# Nanobody variants against a gammaproteobacterial DUF4286 protein

The target was a DUF4286 domain-containing protein from Gammaproteobacteria.

Target sequence: MSATKGTVVYEVNIDLEAAIRTEYLAWLDAHVVEICALPGFLGAQVLEVTDPPPAPGRASLCVQYRLTGPDALGRYLAEHAPRLRAEGVARFGTRFTASRRVLAGPN

Starting nanobody, numbered sequentially along the chain: EVQLVESGGGLVQPGGSLTLSCAASGSVSLIAITAWYRQAPGKKRELVAGIYSSGGKEYMDSVKGRFTISRDNAKNSVYLQMNSLRAEDTAVYYCAAIVRTPGPIREYRIYWGQGTLVTVSS

Computed backbone of the complex, before any changes:
Amino acid sequence: MSATKGTVVYEVNIDLEAAIRTEYLAWLDAHVVEICALPGFLGAQVLEVTDPPPAPGRASLCVQYRLTGPDALGRYLAEHAPRLRAEGVARFGTRFTASRRVLAGPN
Amino acid sequence: EVQLVESGGGLVQPGGSLTLSCAASGSVSLIAITAWYRQAPGKKRELVAGIYSSGGKEYMDSVKGRFTISRDNAKNSVYLQMNSLRAEDTAVYYCAAIVRTPGPIREYRIYWGQGTLVTVSS
């Protein structure tokens, strides 16, 4: 599904220890399914970043969630995101970090 | 692809019961979760209950103890048993399935049924 007028992409970029990659990806599968079940989500992709290459001993993942629009993203951030972010931290501690940005179709 | 067909909606008195059915066809082995949503007039669509392929279940707080989600793998069907119905449960109920597509890029897609109306009125 490509972005349409009003749709947004919520992108989470994850830097993690290579040693946890397999467990993280297995956990992430269930995590993404739970998020995609929330109102306003259209789907997601999980990608691994190959360029730039991650630092030695690290892996780099990118999750792109597609949502119906900025209102749906706002509700997610207010109502669900703190709990769902806490799940990752509870399981993996400081062995990963995440950064986030919001994308939309130009103009 | 997955196709979903809901059935079982109708008019029921407060305190009554209904069973909603969601029959799935197509790539049903790829379904990660099947869930029921509802949307009342003038309100946002909300998740009511979901069942994961692993068997795990989730419920919104206001339906816990009254609604039960279940799955029959032989019929590729998910059911929502709704007991002790209240006027506030009046809505169009939608079945949705989240499918994880195989391939080098993990992609998650949502498929929706067309909805079935539940009206709780005396």

All structures and outcomes here were computed predictions, with nothing measured at the bench.

## 1. R100E

The first change, R100E, replaced an arginine in the nanobody's CDR3 that lay against the target's helical residue D29 and formed a salt bridge with it. The modelled interaction became far weaker, and the starting design remained the incumbent. The variant could not be placed reliably on the target, but exchanging an attractive charge for a repulsive one was the likely cause.

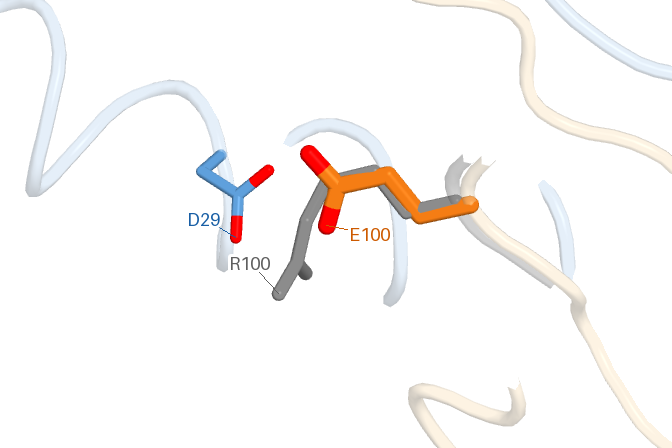
R100E beside target D29, with the old side chain gray, the new one orange and the target residue blue. Here and below, any dashes link polar atoms that lie close in one sampled model; the description keeps to bonds found in a majority of the models.

## 2. E58K

In CDR2, E58K reversed the charge of a glutamate that sat close to target E34. This brought a predicted gain, and the variant became the incumbent. The lysine only grazed E34, so the benefit probably came from relieving repulsion more than from making a new pairing.

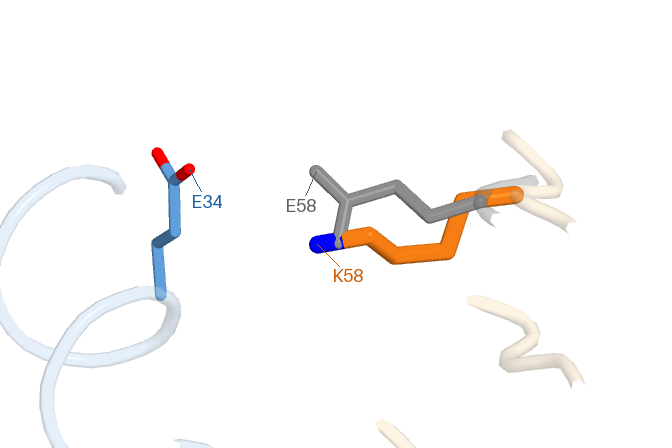
E58K beside target E34.

## 3. V99A and R106I

Two CDR3 changes came together, V99A and R106I. V99 had no consistent target contact, whereas R106 touched target L25 and V46, hydrogen-bonded to the L25 backbone and paired its own backbone with that of V46. The prediction hardly moved, and neither change was kept. I106 retained only the backbone bond, while binder E107 gained a hydrogen bond to target Q45. The arginine side chain appeared dispensable, although compensation could have hidden a cost.

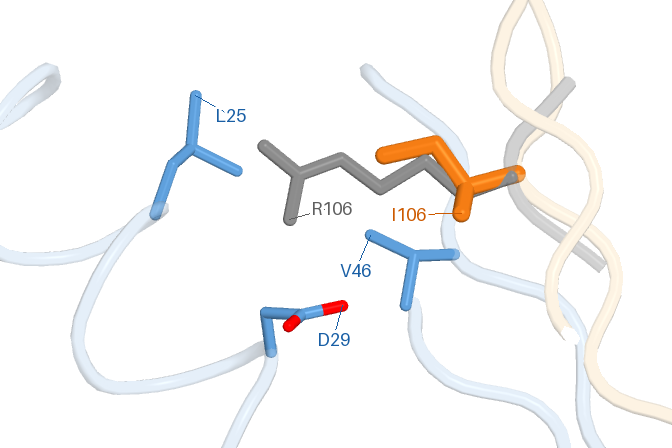
R106I with target L25, D29 and V46.

## 4. R100N

R100N put a short, neutral amide in place of the arginine paired with target D29. The predicted loss was large, and the incumbent stood. Asparagine scarcely reached D29, which suggested that losing the arginine's length and charge was costly even without added repulsion.

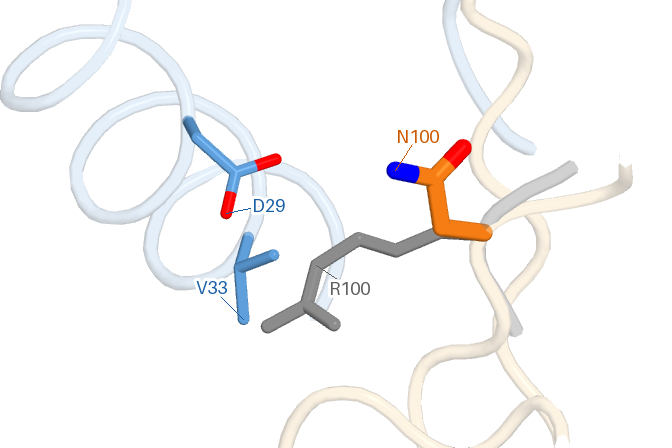
R100N with target D29 and V33.

## 5. Y108K

Y108K replaced a CDR3 tyrosine that nestled against target D29, V32, V33 and A44, hydrogen-bonding to D29 and, backbone to backbone, to A44. The change was expected to hurt badly and was dropped. Lysine kept the backbone bond and both valine contacts and formed a salt bridge with D29, while binder K58 formed another with target E34. However, packing against A44 disappeared, and binder R106 lost its bond to L25 and its packing against V46. New charge pairs apparently could not replace a ring that filled the space between helix and strand.

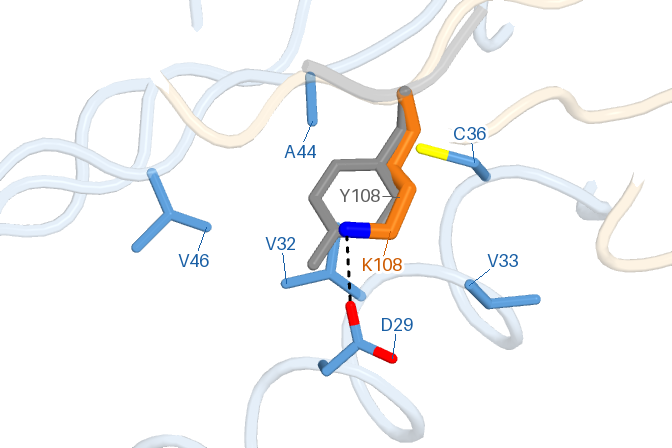
Y108K among target D29, V32, V33, C36, A44 and V46.

## 6. R100E and R106Y

This variant combined R100E, at the salt bridge to target D29, with R106Y, at the contact with target L25 and V46. It fell far below the incumbent in the prediction and was discarded. No dependable arrangement of the complex emerged. R100E had done similar damage alone, so little could be learned about the tyrosine.

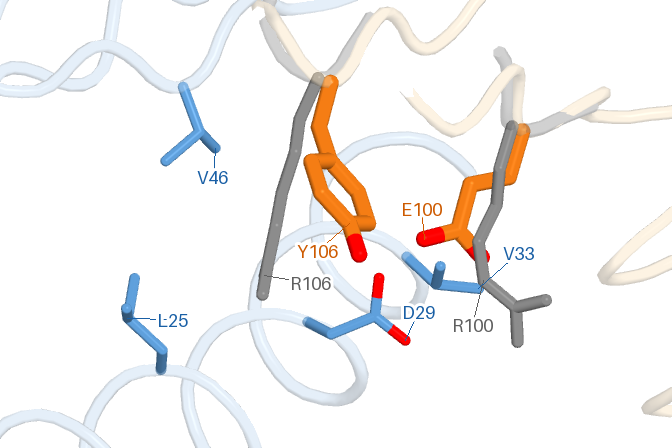
R100E and R106Y with target L25, D29, V33 and V46.

## 7. I98V and R100I

I98V shortened a CDR3 side chain resting on target V33, C36 and A37, and R100I removed the partner of target D29. The modelled interaction weakened, leaving the incumbent in place. V98 no longer reached target V33, though I100 now did. Binder R106 gave up its L25 bond and V46 packing and formed a salt bridge with D29. That substitute pairing may explain why the loss was milder than with the earlier replacements of R100.

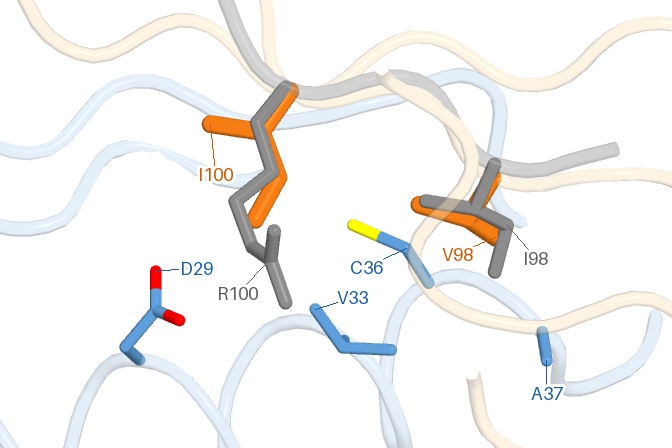
I98V and R100I with target D29, V33, C36 and A37.

## 8. R106K and Y108T

R106K altered the arginine lying against target L25 and V46, while Y108T removed the ring touching target D29, V32, V33 and A44. A large predicted loss followed, and both were dropped. The backbone bonds to V46 and A44 survived, but the other contacts of both residues vanished, with threonine touching target C36 instead. Backbone pairing alone seemed insufficient. Variants 3 and 5 made the missing tyrosine the likelier cause, though this pair could not settle it.

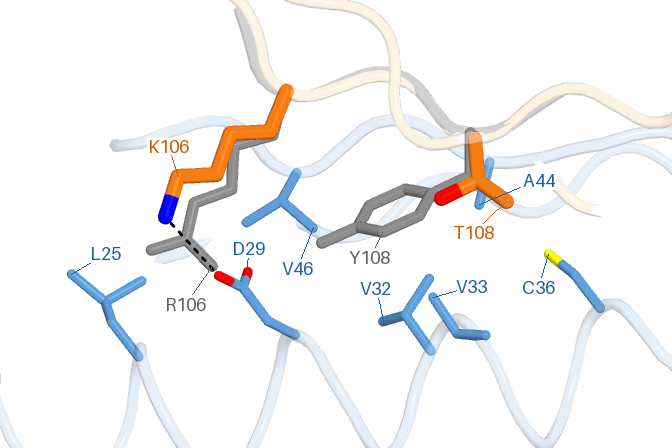
R106K and Y108T with target L25, D29, V32, V33, C36, A44 and V46.

## 9. Y52F

Y52F took the hydroxyl off a CDR2 tyrosine that, in the incumbent, only brushed target V33. The result was a predicted loss, so tyrosine stayed. Phenylalanine settled against V33 and binder K58 formed a salt bridge with target E34, but R100 lost its packing against D29. That disturbance may have mattered, although the contacts offered no clear role for the hydroxyl.

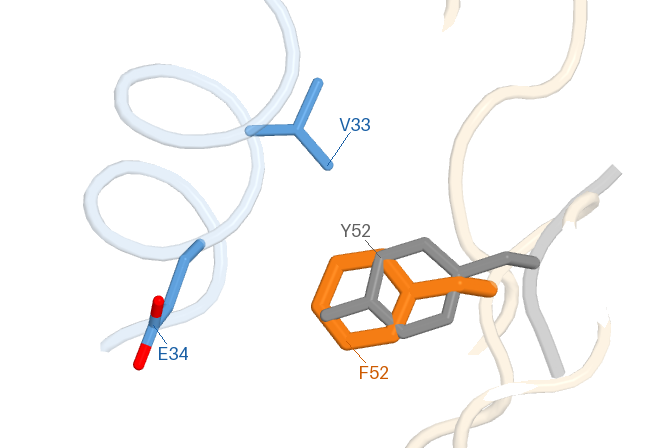
Y52F with target V33 and E34.

## 10. R100Y

R100Y exchanged the arginine bridging to target D29 for a large polar aromatic. The modelled interaction was much weaker, and the change was not kept. With the complex too uncertain to read, the simplest inference was that bulk and a hydroxyl could not stand in for positive charge.

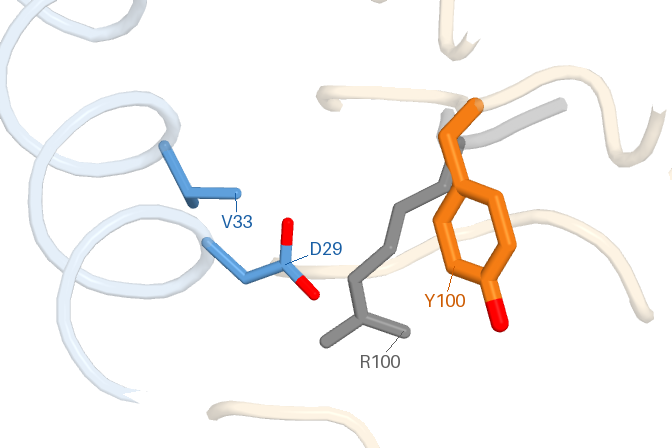
R100Y with target D29 and V33.

## 11. R106E

R106E reversed the charge of the arginine contacting target L25 and V46. This was expected to hurt severely, and the incumbent held. The backbone bond to V46 persisted and binder E107 gained a hydrogen bond to target Q45, but the new carboxylate sat near target D29. Since isoleucine had been tolerated in variant 3, repulsion seemed a better explanation than the loss of arginine itself.

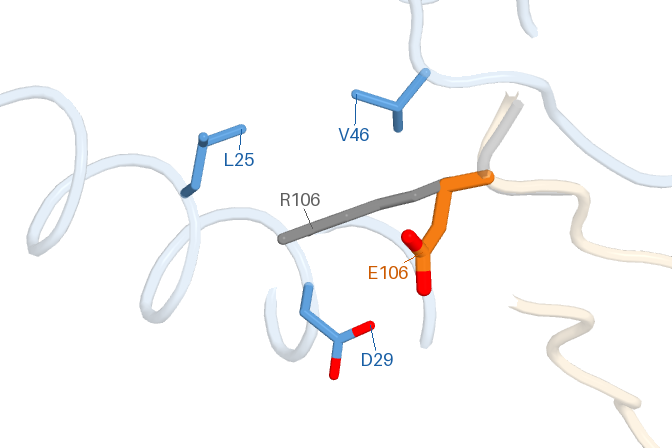
R106E with target L25, D29 and V46.

## 12. I33L

In CDR1, I33L replaced an isoleucine that leaned on target V33. The modelled interaction grew stronger, and this variant, also carrying E58K, became the incumbent. Leucine touched the same valine, so no new partner explained the gain. Moving the branch point away from the backbone may have improved the fit against the helix.

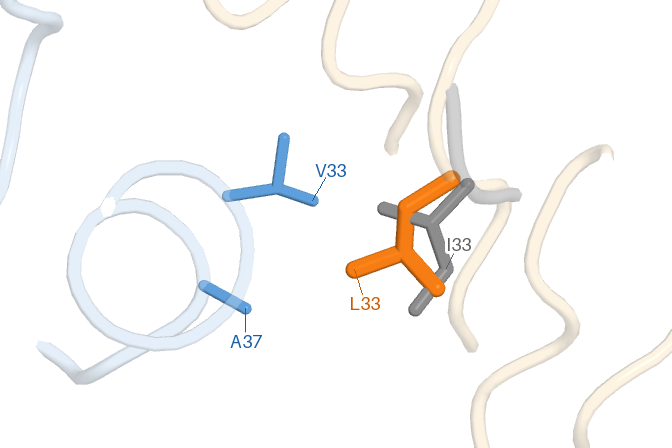
I33L with target V33 and A37.

## 13. I110V

I110V trimmed a CDR3 isoleucine that now contacted target C36, F41 and L42. The predicted effect was neutral, and isoleucine was retained. Valine lost F41 but held C36 and L42, adding a backbone bond to the latter, while the backbone of binder Y108 bonded to target R66. These bonds may have offset the reduced packing.

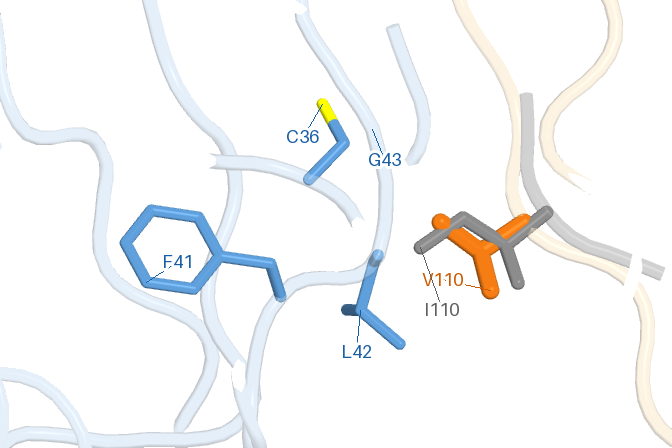
I110V with target C36, F41, L42 and G43.

## 14. L33V and I105F

L33V shortened the binder leucine on target V33, and I105F enlarged a CDR3 residue touching target L47. Together they produced a large predicted loss and were set aside. Both new side chains kept the same partners, leaving the result unexplained by contacts. Valine might have been too short or phenylalanine too bulky, but neither was tested alone.

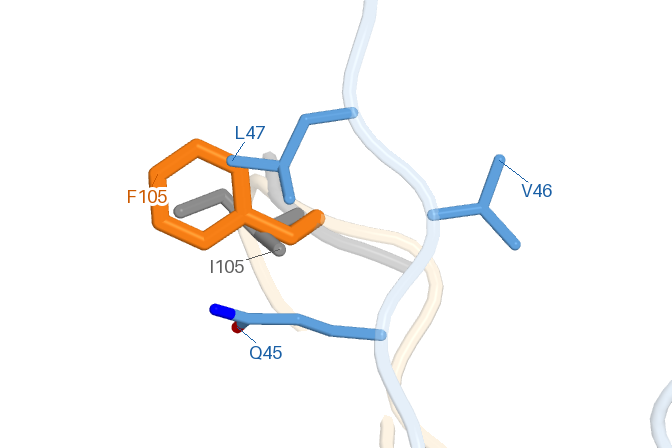
I105F with target Q45, V46 and L47.

## 15. I110P

I110P introduced proline where isoleucine met target C36, F41 and L42. The modelled interaction weakened sharply, and the incumbent stayed. Proline kept only L42, although binder I105 gained contact with target Q45, and Y108 with V46. Unlike the tolerated valine, proline missed C36, lacked a backbone NH and constrained the chain, any of which could have contributed.

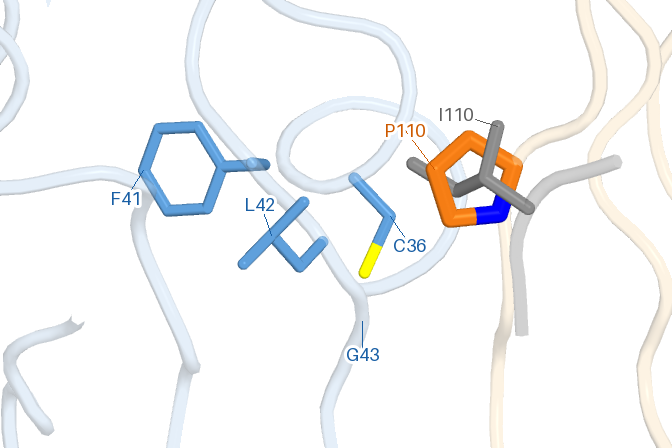
I110P with target C36, F41, L42 and G43.

## 16. I98V

Here I98V came alone, shortening the isoleucine on target V33, C36 and A37. It was expected to hurt and was not carried forward. Valine kept those partners, but binder I110 lost contact with C36. The extra carbon of isoleucine probably helped these hydrophobic side chains fit snugly together against the helix.

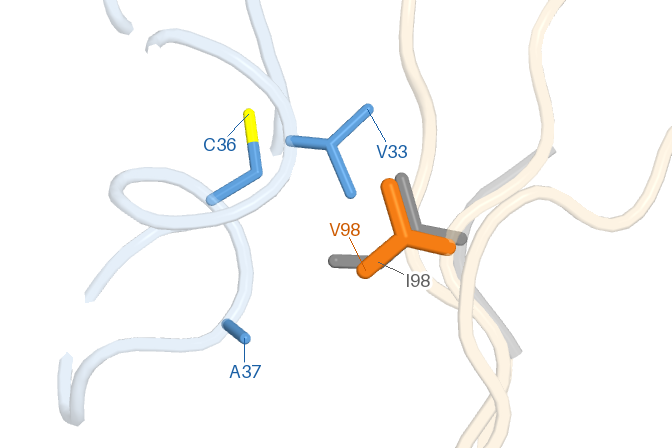
I98V with target V33, C36 and A37.

## 17. T101Y and R106I

T101Y changed a CDR3 threonine with no lasting target contact, and R106I replaced the arginine that bonded to the target's L25 backbone and lay along V46. The pair gave a predicted gain and became the incumbent. I106 lost the L25 bond but kept both packing and backbone pairing with V46, and Y101 found no steady partner. Binder I105 gained contact with target Q45, while R100 lost packing against D29 but preserved the salt bridge. Tyrosine may have shaped the loop, but neither change could be credited alone, since the earlier R106I had a different companion and background.

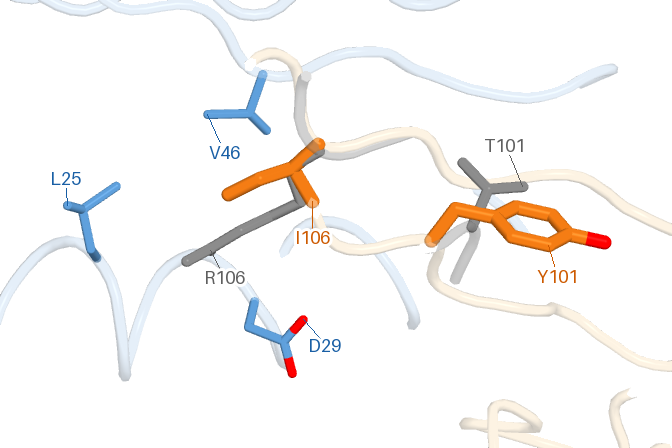
T101Y and R106I with target L25, D29 and V46.

## The final design and what the predictions favored

The best design was variant 17, which carried E58K, I33L, T101Y and R106I. Its interface was confidently modelled, and its predicted interaction was far stronger than that of the start.

Final sequence: EVQLVESGGGLVQPGGSLTLSCAASGSVSLIALTAWYRQAPGKKRELVAGIYSSGGKKYMDSVKGRFTISRDNAKNSVYLQMNSLRAEDTAVYYCAAIVRYPGPIIEYRIYWGQGTLVTVSS

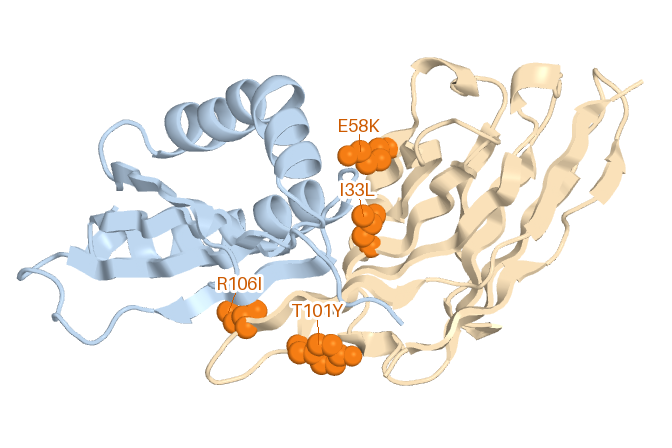
The final complex, with the target pale blue, the nanobody pale orange and side chains that differ from the start as orange spheres.

The predictions favored a CDR3 that spanned the target's helix and neighboring strand. Binder R100 supplied a long, positive side chain for target D29, and Y108 set a hydrogen-bonding aromatic ring among D29, V32, V33 and A44. The backbones of binder positions 106 and 108 paired with target V46 and A44, and isoleucine at 106 did best alongside Y101.

Over the hydrophobic patch of target V33, C36 and A37, the preferred binder residues were leucine at 33, tyrosine at 52 and isoleucine at 98, with either isoleucine or valine at 110. The predictions argued against acidic residues at binder 100 or 106 near target D29, or at 58 near target E34. They also disfavored neutral replacements for R100, loss of the ring at 108, valine at 98, proline at 110, and L33V combined with I105F.